Fitting a helical minibinder to a YCII-related protein

The site on this YCII-related domain-containing protein from Nocardiaceae posed a problem of mixed chemistry. Acidic side chains, an arginine, small nonpolar patches and exposed backbone lay close together, and any polar group that a binder covered would need a partner to replace the water it lost.

Target sequence: MTVYAVQYRYSPELAGERQSARPQHNEWLQSLIARGTALCTGPFADGSGGLLIFESPSRLDLDEILAGDPFSVHNLIHETVIHEWKPLHGRVG

Starting binder sequence: SSREDLIRFIRALIRLLESGRVGLSPEYRRRLIRILRRYLDRARGANDEQARRLARIVRNIVREGLRRAR

The two are predicted to dock like this:
């Protein structure tokens, strides 16, 4: 299992569409949290994007999961940046 | 158009992966093709701006997958 830091970057012109899709996006996140796949997620305070901390067996498994995000399904994400991440100190959440 | 270019690109990628000549395991190939088919479906309903965003996502996924082709 590997931890991934996933950053979404948002274009401001789609904010209304994201707000409309947010209930479905949140439902998707809650299912992943219940399974232990999503460790911690949240939007940046300025609305410019979000940070999603996932645990996944591989990058391929992660890409399969992310393809199911309603924000991705509705093409509401400007860019996704993914890093393998080693959480060494502290806790999140 | 950006949409037609993206559709053509994804189809070419699927054909390449289906050829079996990329150095990926059969399971990895099948799963990657499955992801690409999801994005192909989205591309068919996309306008040009959406297609450009989808193309960036698809390129990143394929770059990672092909990096592992050894």

The 70-residue binder met the site with its second and third helices, and each mutant was made from the best design so far and compared with it. Every structure and every gain, loss or tie described here was computed rather than measured.

1. The paired swaps Tyr28→Leu and Arg34→His reduced predicted affinity for the target. In helix 2, Tyr28 had rested against target Leu60, and Arg34 had formed a salt bridge with target Glu64. The mutant could not be placed reliably. A smaller nonpolar surface and a lost charge were both plausible causes, but their effects could not be separated.

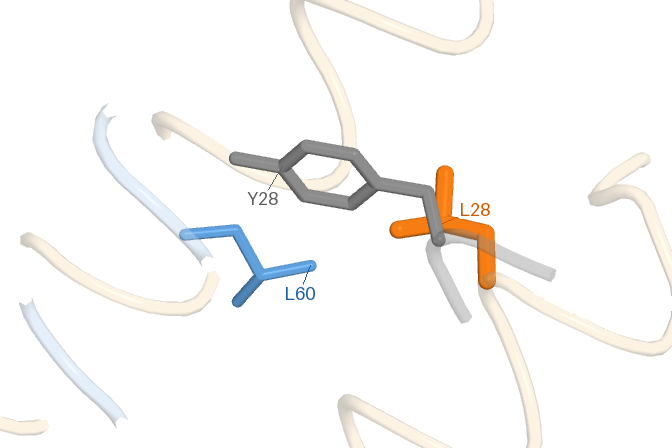
Tyr28→Leu beside target Leu60, with the old side chain gray, the new one orange and target residues blue. Only one of the repeated predictions is pictured each time, with dashes for its possible hydrogen bonds; a bond that most other predictions lack is treated as absent in the text.

2. In the Ala51→Ser mutant, predicted recognition of the target was poorer. Ala51, in helix 3, had made no consistent contact, so the interface offered no explanation, and the new complex was uncertain. Serine favors helices less than alanine does, which may have mattered.

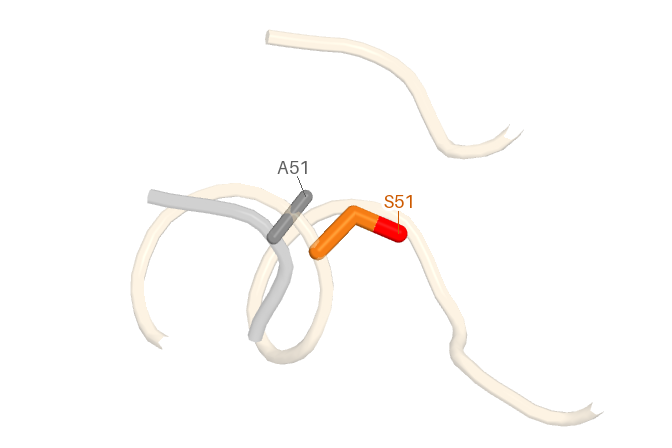
Ala51→Ser, with no target residue near enough to draw.

3. The effect of Arg53→Lys was to reduce modelled binding. From helix 3, arginine had hydrogen-bonded to the backbone of target Asn75 and lain against target His78. Lysine kept the charge but yielded no dependable complex, suggesting that charge alone did not satisfy this position.

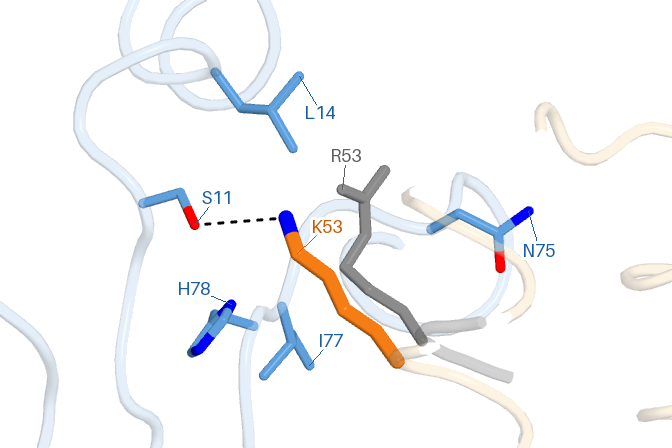
Arg53→Lys with target Ser11, Leu14, Asn75, Ile77 and His78.

4. Predicted engagement of the target by the Arg42→Asn mutant intensified, and the swap was kept. Arginine, in helix 2, had hydrogen-bonded to target Ser72 and the backbone of target Ala67. Asparagine bonded to the Ser72 backbone instead and preserved the packing on target Val73, while its own backbone bonded to target Asn75. Binder Gln50 gained a bond to the Asn75 backbone, although binder Leu54 and Arg56 lost contacts. The shorter side chain perhaps let this end sit closer.

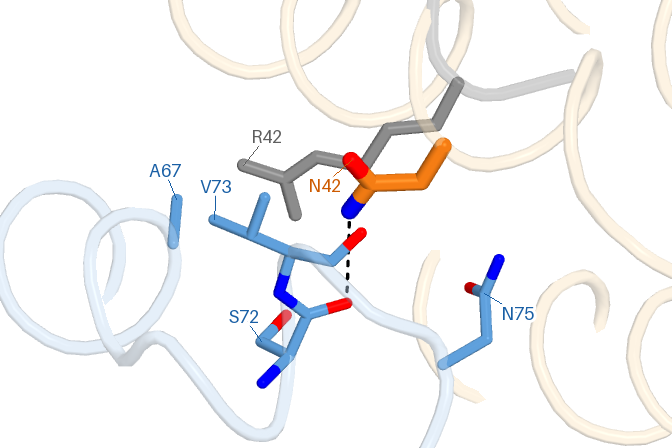
Arg42→Asn with target Ala67, Ser72, Val73 and Asn75.

5. Arg31→Leu likely made a much looser binder than the best design so far. This helix 2 arginine had formed salt bridges with target Asp61 and Glu64 while packing against target Leu60 and Glu64. Leucine could offer nothing to either carboxylate, and no trustworthy complex emerged.

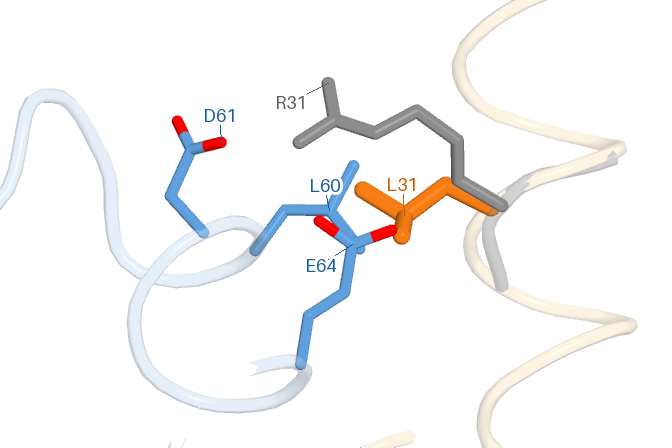
Arg31→Leu, overlaid on the earlier design's pose, with target Leu60, Asp61 and Glu64.

6. With Tyr28→Val, computed affinity slipped. Valine still touched target Leu60, as tyrosine had, but presumably covered less of it. Both mutants with a smaller aliphatic residue here had now fared worse, consistent with a preference for the broad ring.

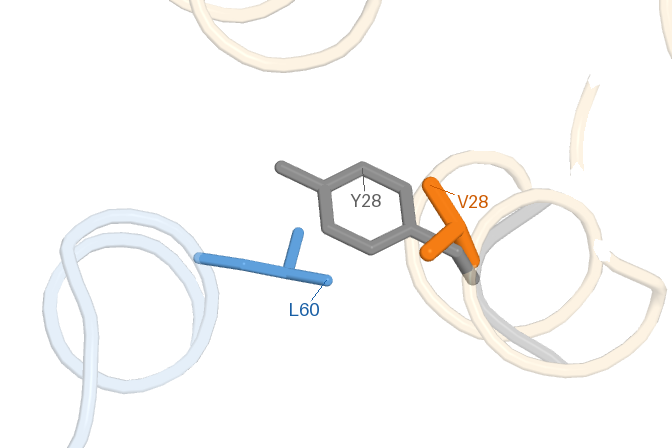
Tyr28→Val beside target Leu60.

7. The Ile61→Lys swap sharply reduced predicted affinity. Isoleucine, in helix 3, had packed against target Asp63, and the mutant had no well-defined binding position. Although lysine might seem a natural partner for aspartate, it may have been costly to bury or may have disturbed the binder's own packing.

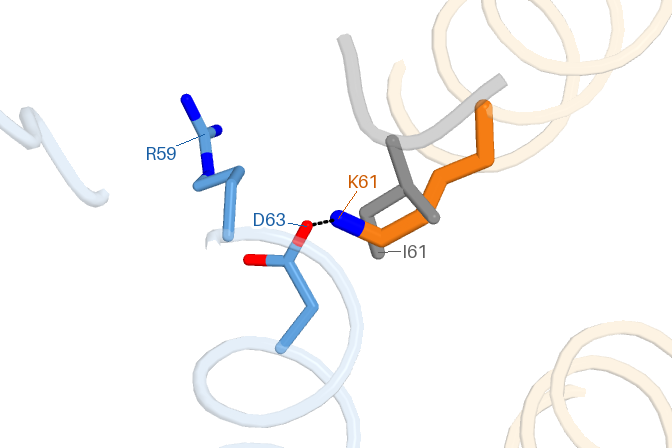
Ile61→Lys with target Arg59 and Asp63.

8. In the Arg38→Tyr mutant, modelled recognition was far poorer. Arg38, in helix 2, had been lying against target Ala67, and its replacement left the complex unresolved. A rigid ring may have fitted badly there, and the swap also removed a positive charge near an acidic surface.

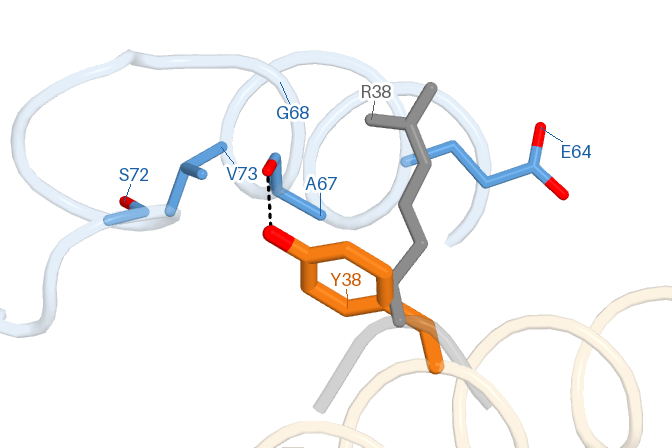
Arg38→Tyr with target Glu64, Ala67, Gly68, Ser72 and Val73.

9. What Arg31→Tyr did was to cut predicted binding severely. Tyrosine could in principle pack and donate a hydrogen bond, but it could not reproduce the salt bridges to target Asp61 and Glu64. As with leucine, the complex was too uncertain to assign contacts.

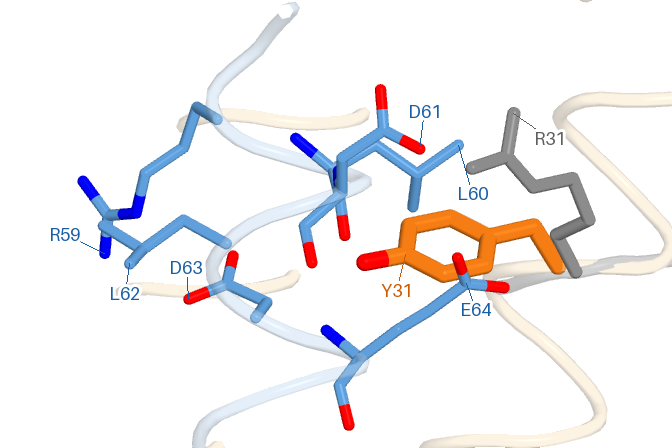
Arg31→Tyr, overlaid on the earlier design's pose, with target Arg59, Leu60, Asp61, Leu62, Asp63 and Glu64.

10. Computed engagement by the Ile57→Arg mutant strengthened, and it became the best design so far. Isoleucine, in helix 3, had only grazed target Thr80. Arginine packed against that residue and formed a salt bridge with target Asp63, while binder Asn60 gained a hydrogen bond to target Arg59. These additions apparently outweighed the repulsion between the new arginine and Arg59.

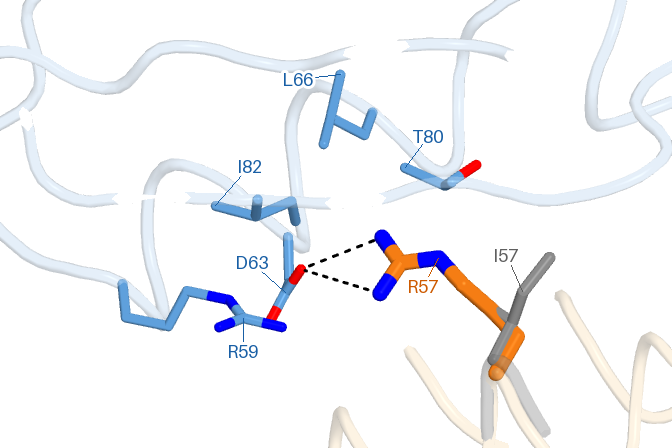
Ile57→Arg with target Arg59, Asp63, Leu66, Thr80 and Ile82.

11. Tyr39→Phe likely made the binder neither tighter nor looser, and tyrosine stayed. Both rings packed from helix 2 onto target Ala67, so the hydroxyl seemed to contribute little.

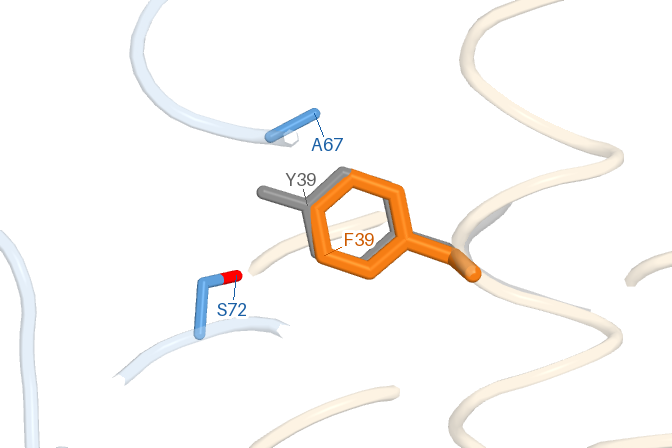
Tyr39→Phe with target Ala67 and Ser72.

12. When Arg68→Glu was made, predicted affinity climbed steeply, and the swap was carried forward. Arginine, late in helix 3, had formed a salt bridge with target Glu84. Glutamate gave this up, packed against target Ser58 and Arg59, and hydrogen-bonded to the backbone of target Arg59 and Leu60. Those residues begin a helix, where backbone NH groups lack partners. The carboxylate probably capped this helix end, a better arrangement than the exposed ion pair.

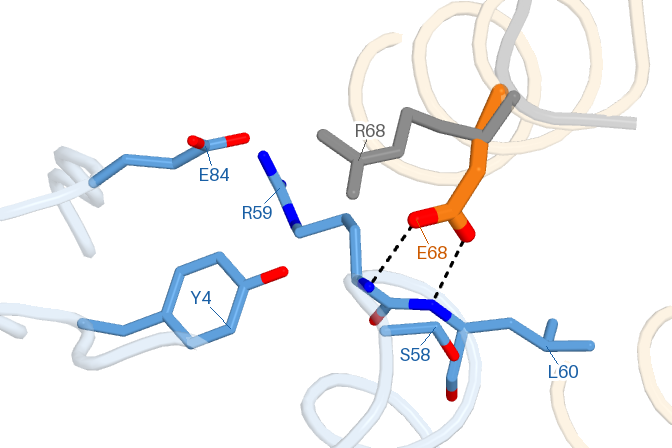
Arg68→Glu with target Tyr4, Ser58, Arg59, Leu60 and Glu84.

13. The Arg31→Met swap greatly reduced computed affinity. Methionine packed against target Leu60 and Asp61, and binder Ile35 gained a contact with Leu60, but both salt bridges vanished. Three uncharged replacements had now lost heavily, implying that packing could not substitute for the charge.

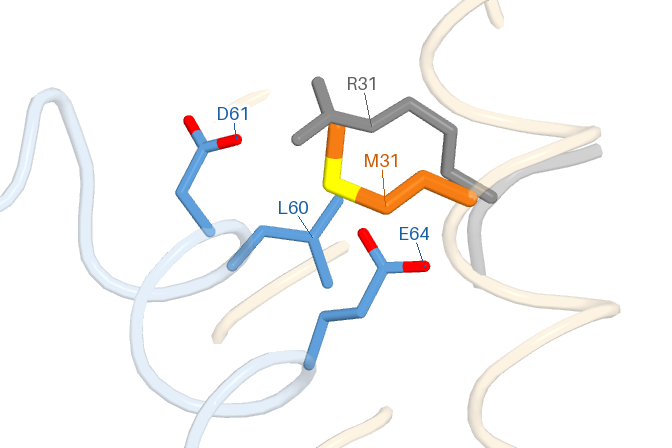
Arg31→Met with target Leu60, Asp61 and Glu64.

14. In the Glu68→Trp mutant, predicted recognition was much poorer. Tryptophan touched only target Ser58, losing the hydrogen bonds to the backbone of target Arg59 and Leu60. Like arginine, its side chain could not accept such bonds, which supported the capping interpretation.

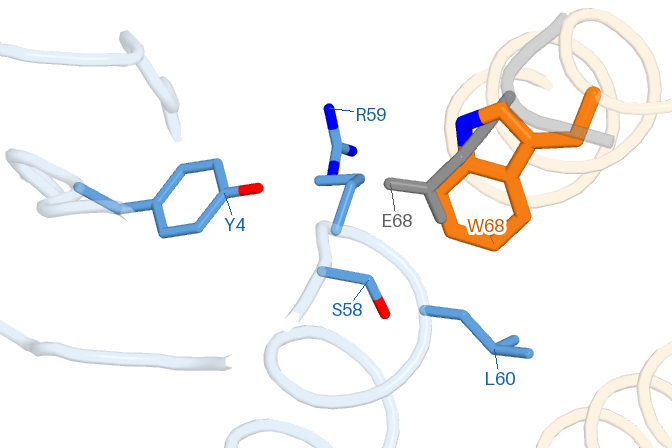
Glu68→Trp with target Tyr4, Ser58, Arg59 and Leu60.

15. Together, Gly45→Arg and Arg53→Ala boosted modelled binding, and both were kept. Gly45, in helix 2, had scarcely reached target Asn75, whereas arginine hydrogen-bonded to the backbone of target Val73. Ala53 still packed on target His78 but lacked the bond that Arg53 had by then been making to its backbone, and binder Arg56 regained a bond to that backbone. Neither swap could be credited alone. Arginine was evidently dispensable at 53 in this setting, although lysine had fared poorly in the starting design.

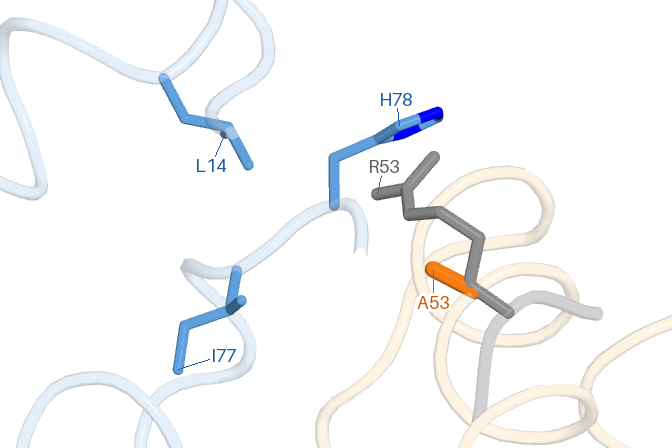
Arg53→Ala with target Leu14, Ile77 and His78.

16. Predicted engagement by the Glu49→Thr mutant persisted essentially unchanged, and glutamate stayed. The helix 3 glutamate had sat near the like charge of target Glu13, while threonine made no lasting contact. The repulsion was probably weak, perhaps screened by water.

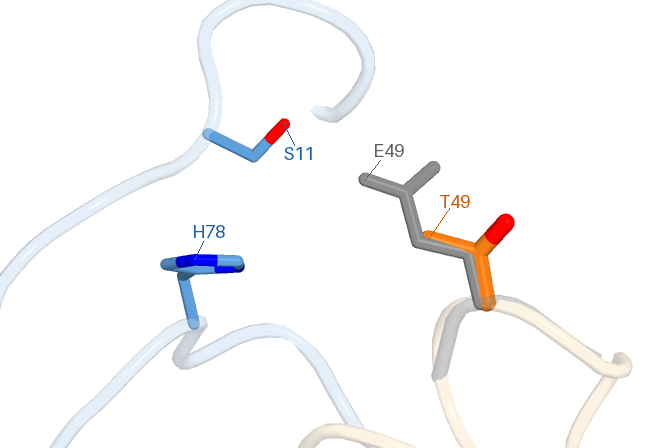
Glu49→Thr with target Ser11 and His78.

17. Ala12→Gly with Leu54→Ile likely left the binder about as tight as the best design so far, and neither was adopted. Position 12, in helix 1, had no regular target contact before or after. In helix 3, isoleucine merely brushed target Asn75, as leucine had.

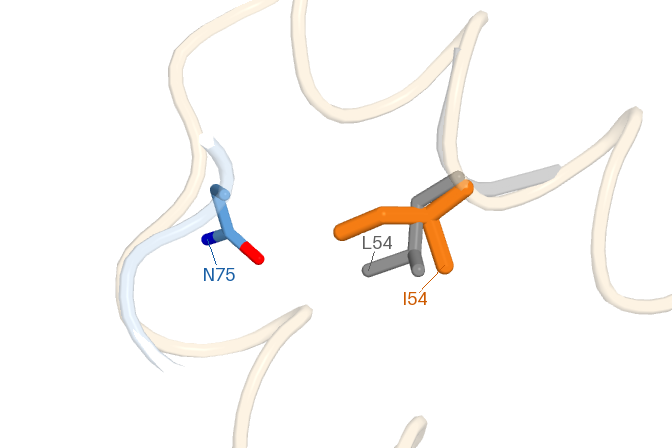
Leu54→Ile beside target Asn75.

18. With Arg37→Glu and Tyr39→Lys, both in helix 2, computed affinity was preserved, and the pair was not retained. Position 37 stayed clear of the target with either charge. Lys39 exchanged the packing on target Ala67 for a hydrogen bond to target Ser72, and binder Arg38 bonded to the Ala67 backbone. The gains and losses may have balanced.

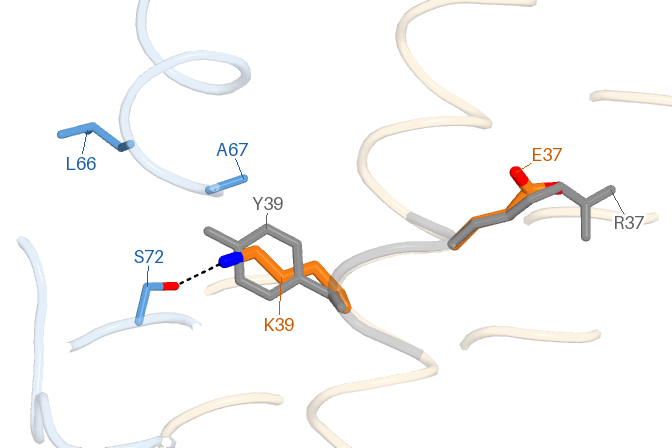
Tyr39→Lys and Arg37→Glu with target Leu66, Ala67 and Ser72.

19. The Ile61→Phe swap was neutral with respect to predicted affinity and was not kept. Isoleucine by now only skimmed target Asp63, whereas phenylalanine packed against both it and target Leu60. However, binder Arg31, Ile35 and Tyr39 each lost a packing contact, possibly offsetting the gain. Unlike lysine, a larger nonpolar residue was tolerated.

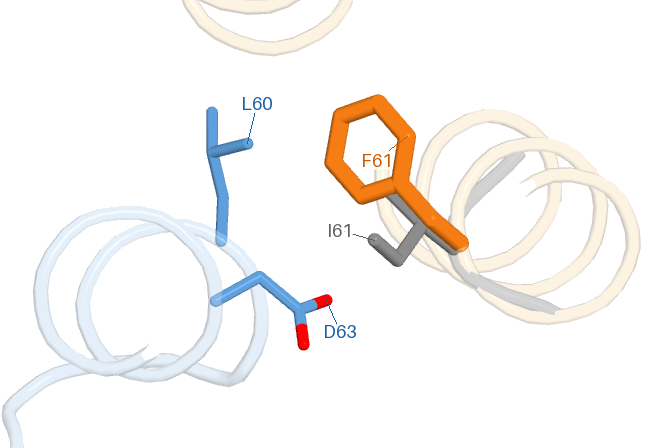
Ile61→Phe with target Leu60 and Asp63.

The best design overall was therefore mutant 15, carrying Arg42→Asn, Gly45→Arg, Arg53→Ala, Ile57→Arg and Arg68→Glu. It was predicted to bind far better than the start, with a confidently modelled interface.

Final binder sequence: SSREDLIRFIRALIRLLESGRVGLSPEYRRRLIRILRRYLDNARRANDEQARALARRVRNIVREGLREAR

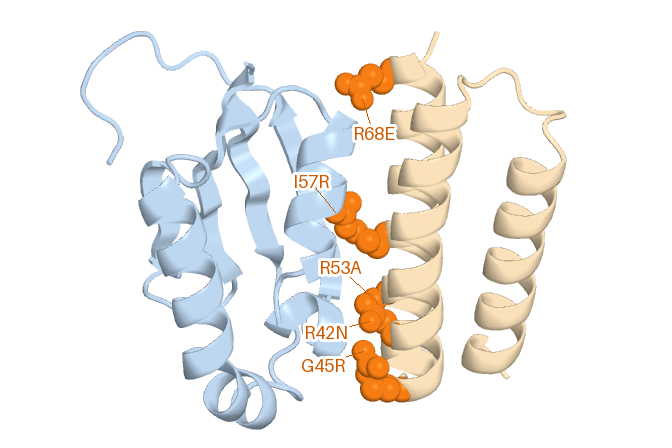
The final complex, with the target pale blue, the binder pale orange and the side chains that differ from the start as orange spheres.

The predictions favored a binder that met the acidic face of the target's helix with arginines, at 31 for Asp61 and Glu64 and at 57 for Asp63, and that presented glutamate at 68 to the backbone at the start of that helix. Binder Arg34 also paired with target Glu64, though it was never changed alone. Around these charges, the models preferred tyrosine at 28 over target Leu60, arginine at 38 beside target Ala67, and a nonpolar residue at 61. Toward target Ser72 through His78, they favored hydrogen bonds to backbone, supplied by binder Asn42, Gln50, Arg56 and Arg45, the last tested only together with Ala53.

Binder positions 39 and 49 appeared tolerant, as did 12, 37 and 54 in paired swaps. The predictions argued against uncharged residues at 31, smaller aliphatic ones at 28, tyrosine at 38, serine at 51, lysine at 53 or 61, and arginine or tryptophan in place of the glutamate at 68.